# Recognition of the BvgA helix-turn-helix domain by an antibody

A surface that mixes charged, polar and oily groups poses a problem of complementarity: a partner must cover the oily parts while compensating the polar ones for the water they lose. The target here, the LuxR-type helix-turn-helix domain of the transcription regulator BvgA from Bordetella bronchiseptica, presented such a surface across its helices and a connecting loop.

Target sequence: DSTLISVLSNRELTVLQLLAQGMSNKDIADSMFLSNKTVSTYKTRLLQKLNATSLVELIDLAKRNN

Starting antibody Fv: VH: EVQLVESGGGLVQPGGSLRLSCAASGFTFRDYPMHWVRQSPGKGLEWVARIYPDDGTTRYADSVKGRFTISADTSKNTAYLQMNSLRAEDTAIYYCSRNLSTMDPAMGYWGQGTLVTVSS VL: DIQMTQSPILLSASVGDRVTITCRASQDVGYLVAWYQQRTNGSPRLLIYSADSLQSGVPSRFSGSRSGTDFTLTISSLQPEDIADYYCQQLFGGPATFGAGTKVEIK

The predicted pose of the binder on its target:
Amino acid sequence: DSTLISVLSNRELTVLQLLAQGMSNKDIADSMFLSNKTVSTYKTRLLQKLNATSLVELIDLAKRNN
Amino acid sequence: EVQLVESGGGLVQPGGSLRLSCAASGFTFRDYPMHWVRQSPGKGLEWVARIYPDDGTTRYADSVKGRFTISADTSKNTAYLQMNSLRAEDTAIYYCSRNLSTMDPAMGYWGQGTLVTVSS
Amino acid sequence: DIQMTQSPILLSASVGDRVTITCRASQDVGYLVAWYQQRTNGSPRLLIYSADSLQSGVPSRFSGSRSGTDFTLTISSLQPEDIADYYCQQLFGGPATFGAGTKVEIK
């Protein structure tokens, strides 16, 4: 069941997948043709929507559900 | 209304140079990544370069790296493509485009294009 | 570089037909695929972003979908004004590569 993932937009899910692959903000911004500022905004949204308090926790959630 | 207007295209000999301009209006210029994309009969659509005007970060396609320079002047709401060491294969219509939004990279807005012809 | 293999190259159909155009990405690109329409002598026009989101002002007969690395643009009922070239584009990594295009015509 992917209930946690079902609350994410397509773009949020893509950012989460790239974080789980170990990509930095700069690498994600370059990959998605977005600014570093935008990537930081996505990370904040992911933390809020998934009730995570850190990047490590966020990545753990992504790996357990991916 | 978002508008993008390209200019500066023309006929140039191989090895020559041109500078393209993309005049932007109707949005906060510094907030959006801007692109140059070219289209030729043989190769279709090809992304060329990107700039984020707020911090000046740039990226280039390998085919143009070292020869082309993208830049932006936020006081004039204008992006530029300086093209040096031009080759026949650079012949194309050059479009500028803007990301759909600050949050989505799709190219939501396009200019009408400017033709660059590189011919002996 | 990520390749976008688009098919068919030419699509000939009747007014009212349901038509589909596909693109296959050479690796996972998530949902970062856009679809564009280009009429003769025109600039590209965004139709679909994030694989399945319809751009404002685009008729609802257009839709997009993703299955893994396969992406589809669908026109549910082809209209005469839909005669154009159509392109997919990945926006995930490296150069933002486009498909080779599909020419849609009315037979």

All structures and binding outcomes were computed by a predictive model, and none was measured. The prefixes H: and L: mark the antibody's heavy and light chains, unprefixed residues belong to the target, and numbering runs sequentially along each chain. Each step began from the best design so far, the incumbent.

## 1. Y to H at position H:52

H:Y52, in CDR-H2, rested against S35 in the target loop. Introducing histidine left the predicted affinity about the same, and the incumbent stayed. Histidine also lay against S35, suggesting that either ring could supply this contact.

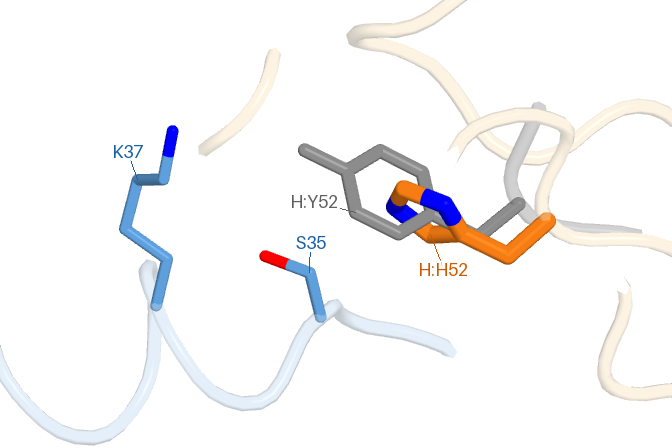
Y to H at position H:52 beside S35 and K37, with the old side chain gray, the new one orange and target residues blue. These views use one predicted model apiece and draw its polar contacts as dashes; the description keeps to bonds found in a majority of the models.

## 2. S to D at position L:50

L:S50, in CDR-L2, made a backbone hydrogen bond with N10 and a hydrogen bond to R11. When aspartate was tried, modelled binding held steady, and the replacement was not kept. Aspartate preserved the N10 bond and formed a salt bridge with R11. The cost of dehydrating the new charge may have offset that attraction.

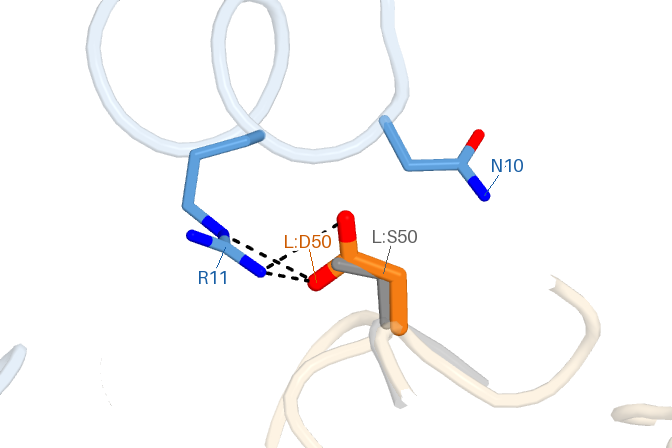
S to D at position L:50, with N10 and R11.

## 3. P to V at position H:105

H:P105, in CDR-H3, nestled against M32, F33 and L34. For predicted binding, valine was detrimental, and proline stayed. The model gave no reliable arrangement of the complex, so new contacts could not be read. Since both residues are nonpolar, proline's compact shape or its restraint of the backbone probably mattered.

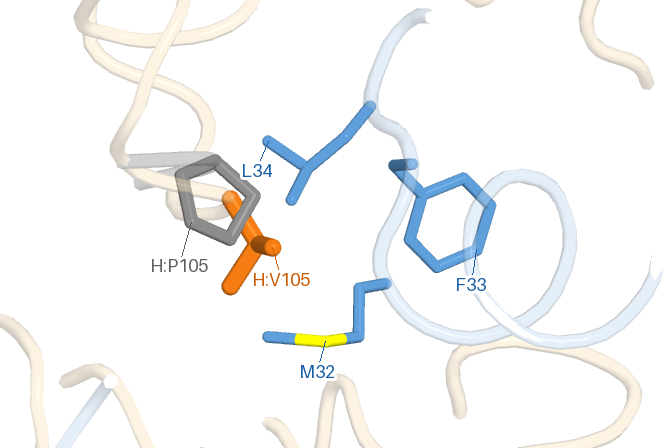
P to V at position H:105, with M32, F33 and L34.

## 4. D to S at position L:52

L:D52, in CDR-L2, formed a hydrogen bond with N10. The computed verdict on serine was neutral, leaving the incumbent in place. Serine only grazed N10, so the original bond was probably worth little more than bonds to water.

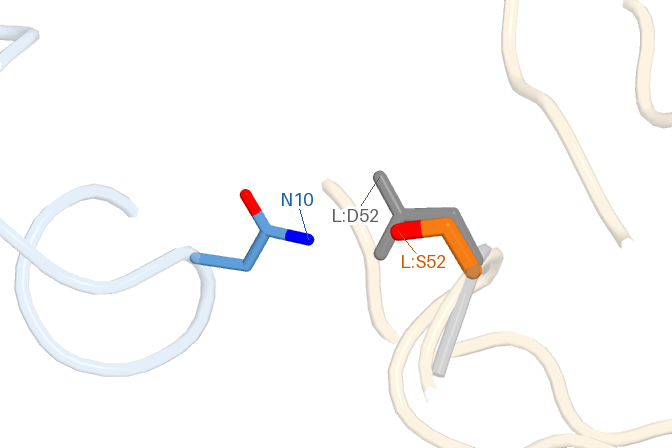
D to S at position L:52, with N10.

## 5. R to V at position H:50 and R to Y at position H:59

Both CDR-H2 arginines formed salt bridges with D30. H:R50 also leaned on F33, while H:R59 lay near the like charge of K26. Introducing valine and tyrosine together roughly preserved the predicted affinity, and neither was adopted.

H:V50 still touched F33, and H:Y59 lay against D30 and hydrogen-bonded to it. These contacts, with relief of the repulsion from K26, may have balanced the lost salt bridges.

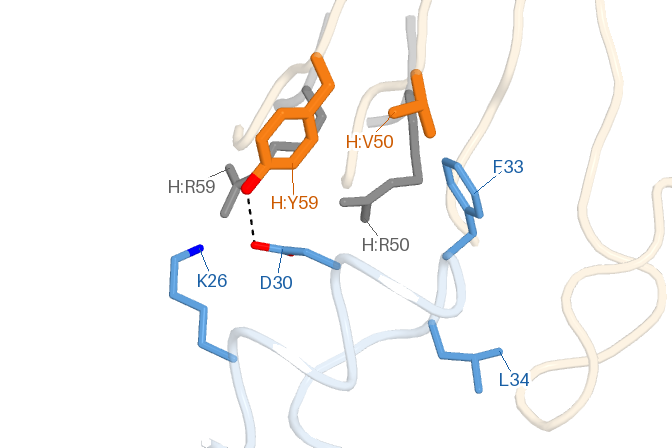
R to V at position H:50 and R to Y at position H:59, with K26, D30, F33 and L34.

## 6. P to V at position H:105 and F to Y at position L:92

H:P105 touched M32, F33 and L34, while L:F92, in CDR-L3, covered L18 and made a backbone hydrogen bond with S31. When the pair was tried, modelled binding dropped, and the incumbent stood. No dependable structure emerged. Valine alone had already been unfavorable, so the tyrosine's own effect remained unknown.

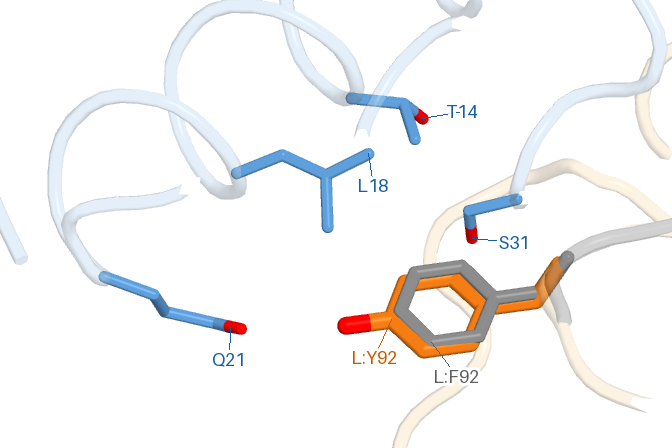
F to Y at position L:92, with T14, L18, Q21 and S31.

## 7. D to N at position H:104

H:D104, in CDR-H3, lay against R11 and formed a salt bridge with it. Asparagine was detrimental to predicted binding and was set aside. The antibody could not be placed with confidence. Because asparagine keeps aspartate's size but lacks its charge, loss of the ion pair was the likely cause.

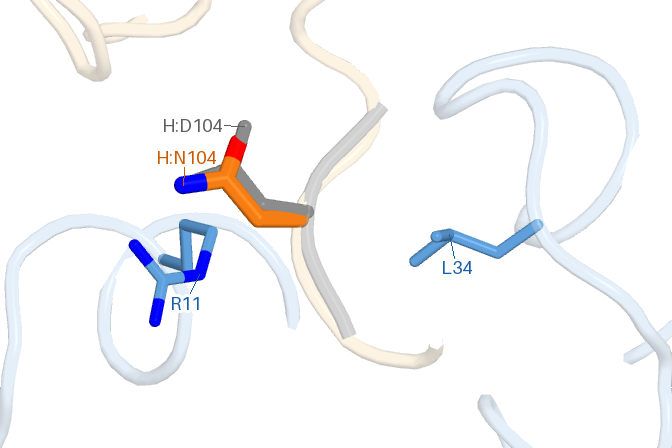
D to N at position H:104, with R11 and L34.

## 8. P to W at position H:105

Tryptophan replaced the proline lying against M32, F33 and L34. The computed verdict was destabilizing for binding, and proline remained. The geometry of the complex was uncertain, but a larger nonpolar surface apparently could not substitute for proline's shape or rigidity.

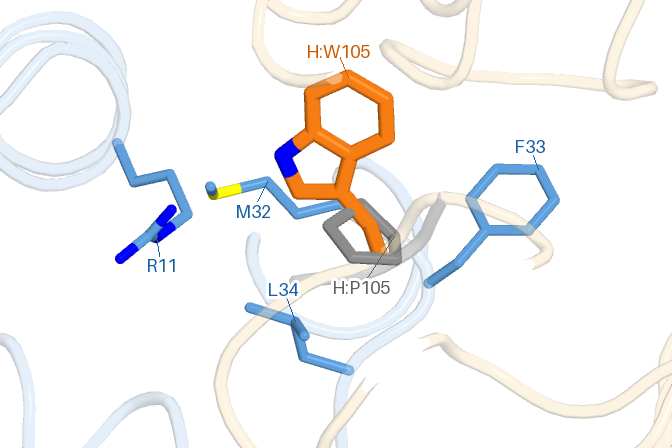
P to W at position H:105, with R11, M32, F33 and L34.

## 9. G to Y at position L:30

L:G30, in CDR-L1, only brushed T14. Introducing tyrosine greatly raised the predicted affinity, and this variant became the incumbent.

The tyrosine lay along T14, Q17 and L18 and hydrogen-bonded to Q21. Elsewhere, H:R50 gained a hydrogen bond to the D30 backbone and H:Y52 reached F33 and L34, while L:F92 lost its backbone bond with S31. The gain probably came from covering a helix face that glycine had left open, using a ring for the nonpolar surface and a hydroxyl for its polar edge.

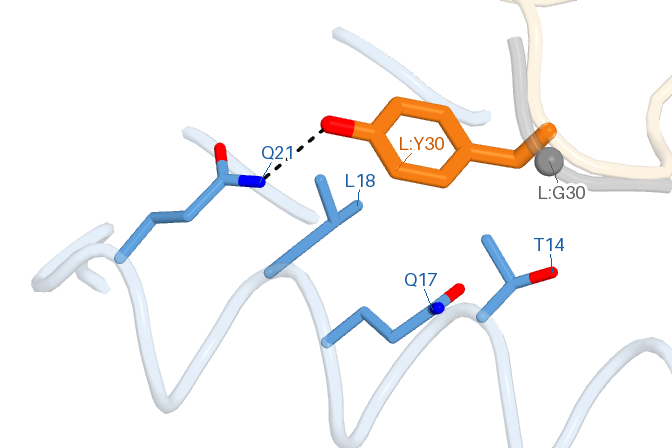
G to Y at position L:30, with T14, Q17, L18 and Q21.

## 10. P to F at position H:33

H:P33, in CDR-H1, scarcely reached the target's F33. When phenylalanine was tried, modelled binding rose, and the replacement joined L:Y30 in the incumbent.

The new ring pressed against the target's F33, L34 and S35. H:Y52 gave up its contacts with F33 and L34, and L:L91 parted from F33. Closer coverage of the target loop presumably outweighed those losses.

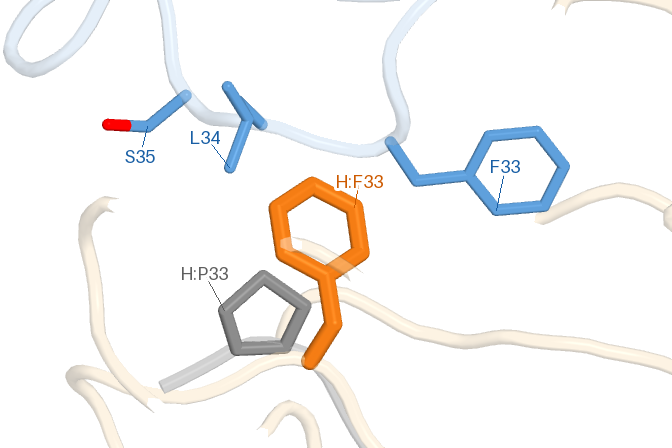
P to F at position H:33, with the target's F33, L34 and S35.

## 11. D to E at position H:104

Glutamate lengthened the side chain paired with R11 by one methylene group. For predicted binding, the replacement was neutral, and aspartate stayed. The salt bridge survived, although neighboring contacts shifted and H:N99 and H:M103 each lost a hydrogen bond. Together with step 7, this suggested that charge mattered more than length.

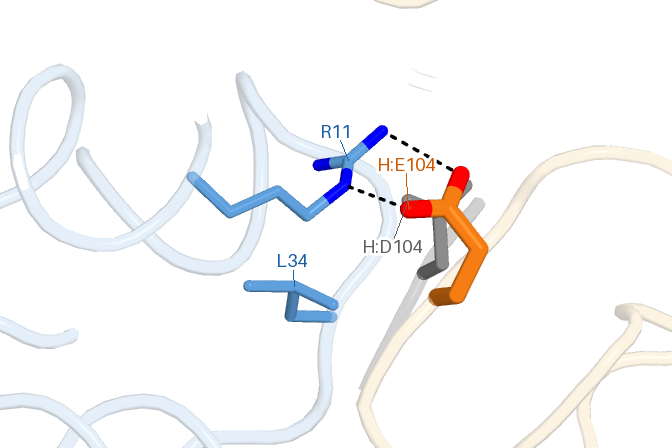
D to E at position H:104, with R11 and L34.

## 12. M to F at position H:107

H:M107, in CDR-H3, had no persistent contact with the target. The model's verdict on phenylalanine was neutral, and the incumbent was unchanged. The ring merely skimmed F33, probably burying too little surface to matter.

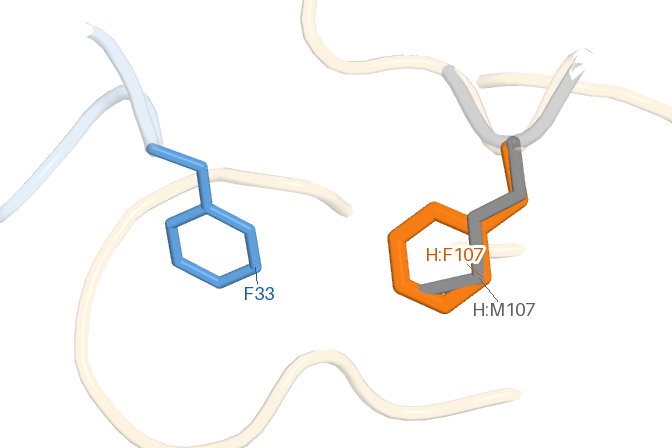
M to F at position H:107, with the target's F33.

## 13. N to S at position H:99

H:N99, in CDR-H3, hydrogen-bonded to the backbone of the target's F33. Introducing serine kept the predicted affinity about level, and asparagine was retained. Serine made no lasting target contact, implying that the bond had contributed little.

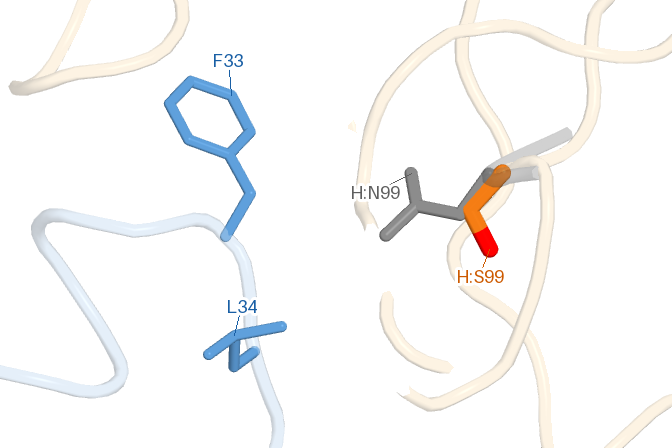
N to S at position H:99, with the target's F33 and L34.

## 14. P to F at position H:105

The incumbent's proline still rested on M32, F33 and L34. When phenylalanine was tried, modelled binding fell, and the replacement was discarded.

The ring touched R11 and M32 but no longer met F33 or L34. Hydrogen bonds linking H:M103 and L:S50 to R11 disappeared, as did that between L:Y30 and Q21. These wider losses suggested that proline helped seat the whole interface, consistent with the valine and tryptophan results.

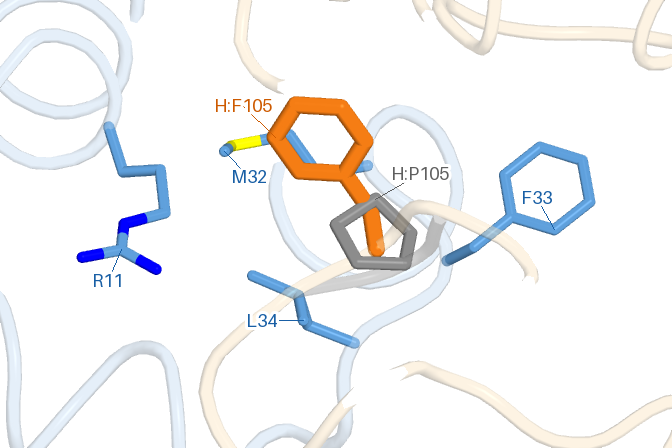
P to F at position H:105, with R11, M32, F33 and L34.

## 15. P to F at position H:105 and Y to I at position L:31

H:P105 contacted M32, F33 and L34, and L:Y31, in CDR-L1, lay against N10 and L13. For predicted binding, the pair was strongly detrimental, and neither replacement was kept.

H:F105 touched only R11, and L:I31 only N10. L:Y30 also lost contact with Q17, and L:S50 lost its backbone bond with N10. The decline exceeded that for phenylalanine alone, suggesting that tyrosine's reach toward L13 was useful, at least in this combination.

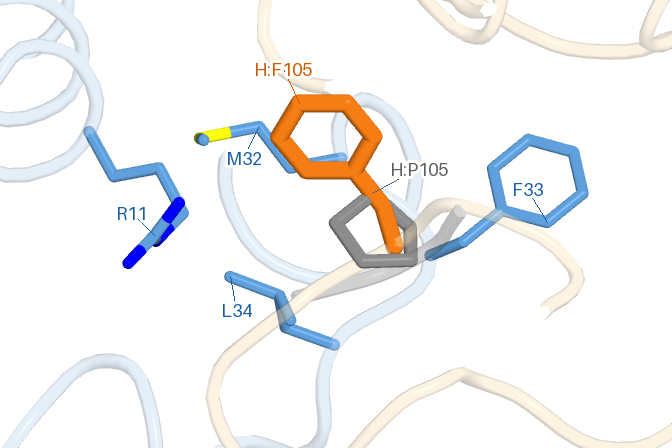
P to F at position H:105 in the double replacement, with R11, M32, F33 and L34.

## 16. Y to G at position L:30

L:Y30 spanned T14, Q17 and L18 and bonded to Q21. The computed verdict on restoring glycine was strongly destabilizing for binding, so tyrosine stayed. Glycine made only glancing contact with T14 and Q17. Backbone hydrogen bonds formed from L:Y31 to T14 and from L:F92 to S31, but apparently could not make up for the uncovered helix face.

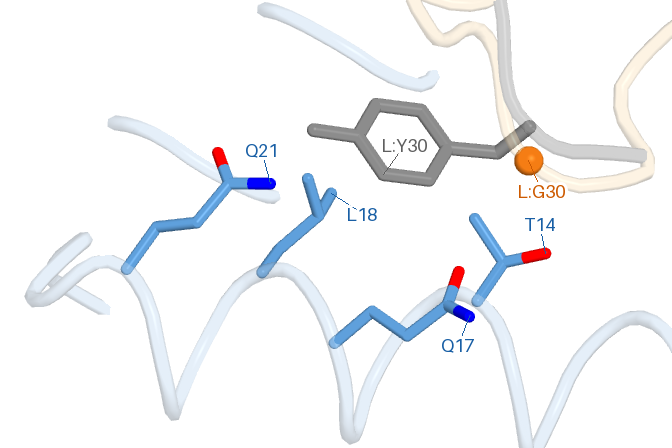
Y to G at position L:30, with T14, Q17, L18 and Q21.

## 17. A to V at position L:51 and P to R at position L:95

Neither L:A51, in CDR-L2, nor L:P95, in CDR-L3, consistently touched the target. Introducing valine and arginine raised the predicted affinity, and both entered the incumbent.

L:V51 only grazed N10, and L:R95 only grazed F33. L:L91 regained contact with F33 as L:A96 lost it, and H:R50 lost its bond to the D30 backbone. These contacts did not explain the gain, and neither replacement could be credited alone.

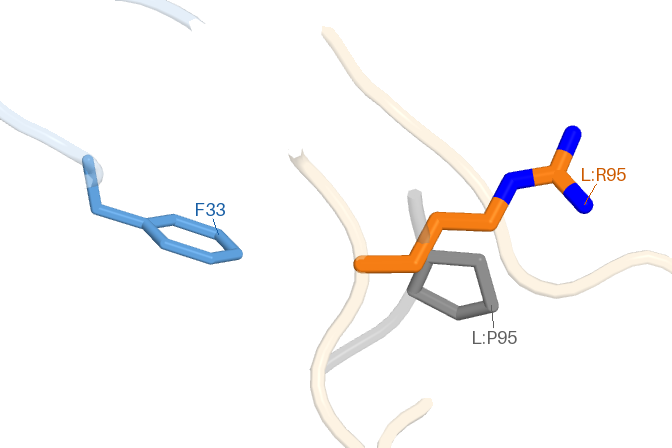
P to R at position L:95, with the target's F33.

## What the target asked of a binder

The best design combined G to Y at position L:30, P to F at position H:33, A to V at position L:51 and P to R at position L:95. It was predicted to bind far better than the starting antibody, through a confidently modelled interface.

Final sequence: VH: EVQLVESGGGLVQPGGSLRLSCAASGFTFRDYFMHWVRQSPGKGLEWVARIYPDDGTTRYADSVKGRFTISADTSKNTAYLQMNSLRAEDTAIYYCSRNLSTMDPAMGYWGQGTLVTVSS VL: DIQMTQSPILLSASVGDRVTITCRASQDVYYLVAWYQQRTNGSPRLLIYSVDSLQSGVPSRFSGSRSGTDFTLTISSLQPEDIADYYCQQLFGGRATFGAGTKVEIK

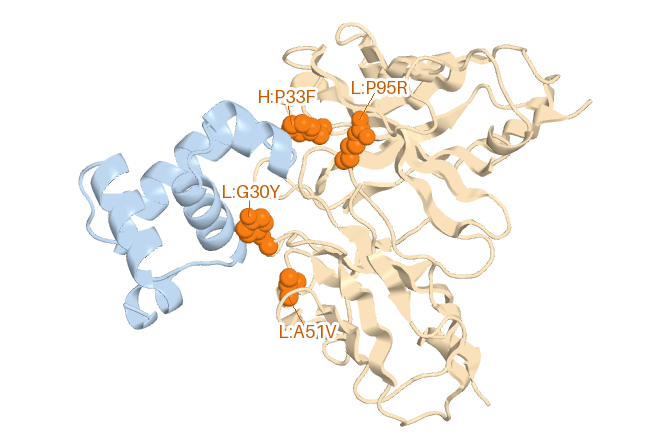
The whole final complex, with the target pale blue, the antibody pale orange and side chains that differ from the start as orange spheres.

The predictions favored aromatic rings where small residues had left target surface within reach: tyrosine at L:30 against T14, Q17, L18 and Q21, and phenylalanine at H:33 against the target's F33 and L34. In CDR-H3, they favored a negative charge at H:104 opposite R11, either aspartate or glutamate, and proline at H:105 against M32 and F33. They also favored L:V51 and L:R95 as a pair and, less directly, tyrosine at L:31.

Adding a salt bridge at L:50 or removing a hydrogen bond at L:52 or H:99 made little predicted difference. The changes to avoid, according to the model, were removing the side chain at L:30, neutralizing H:104, and exchanging H:P105 for a branched or aromatic residue.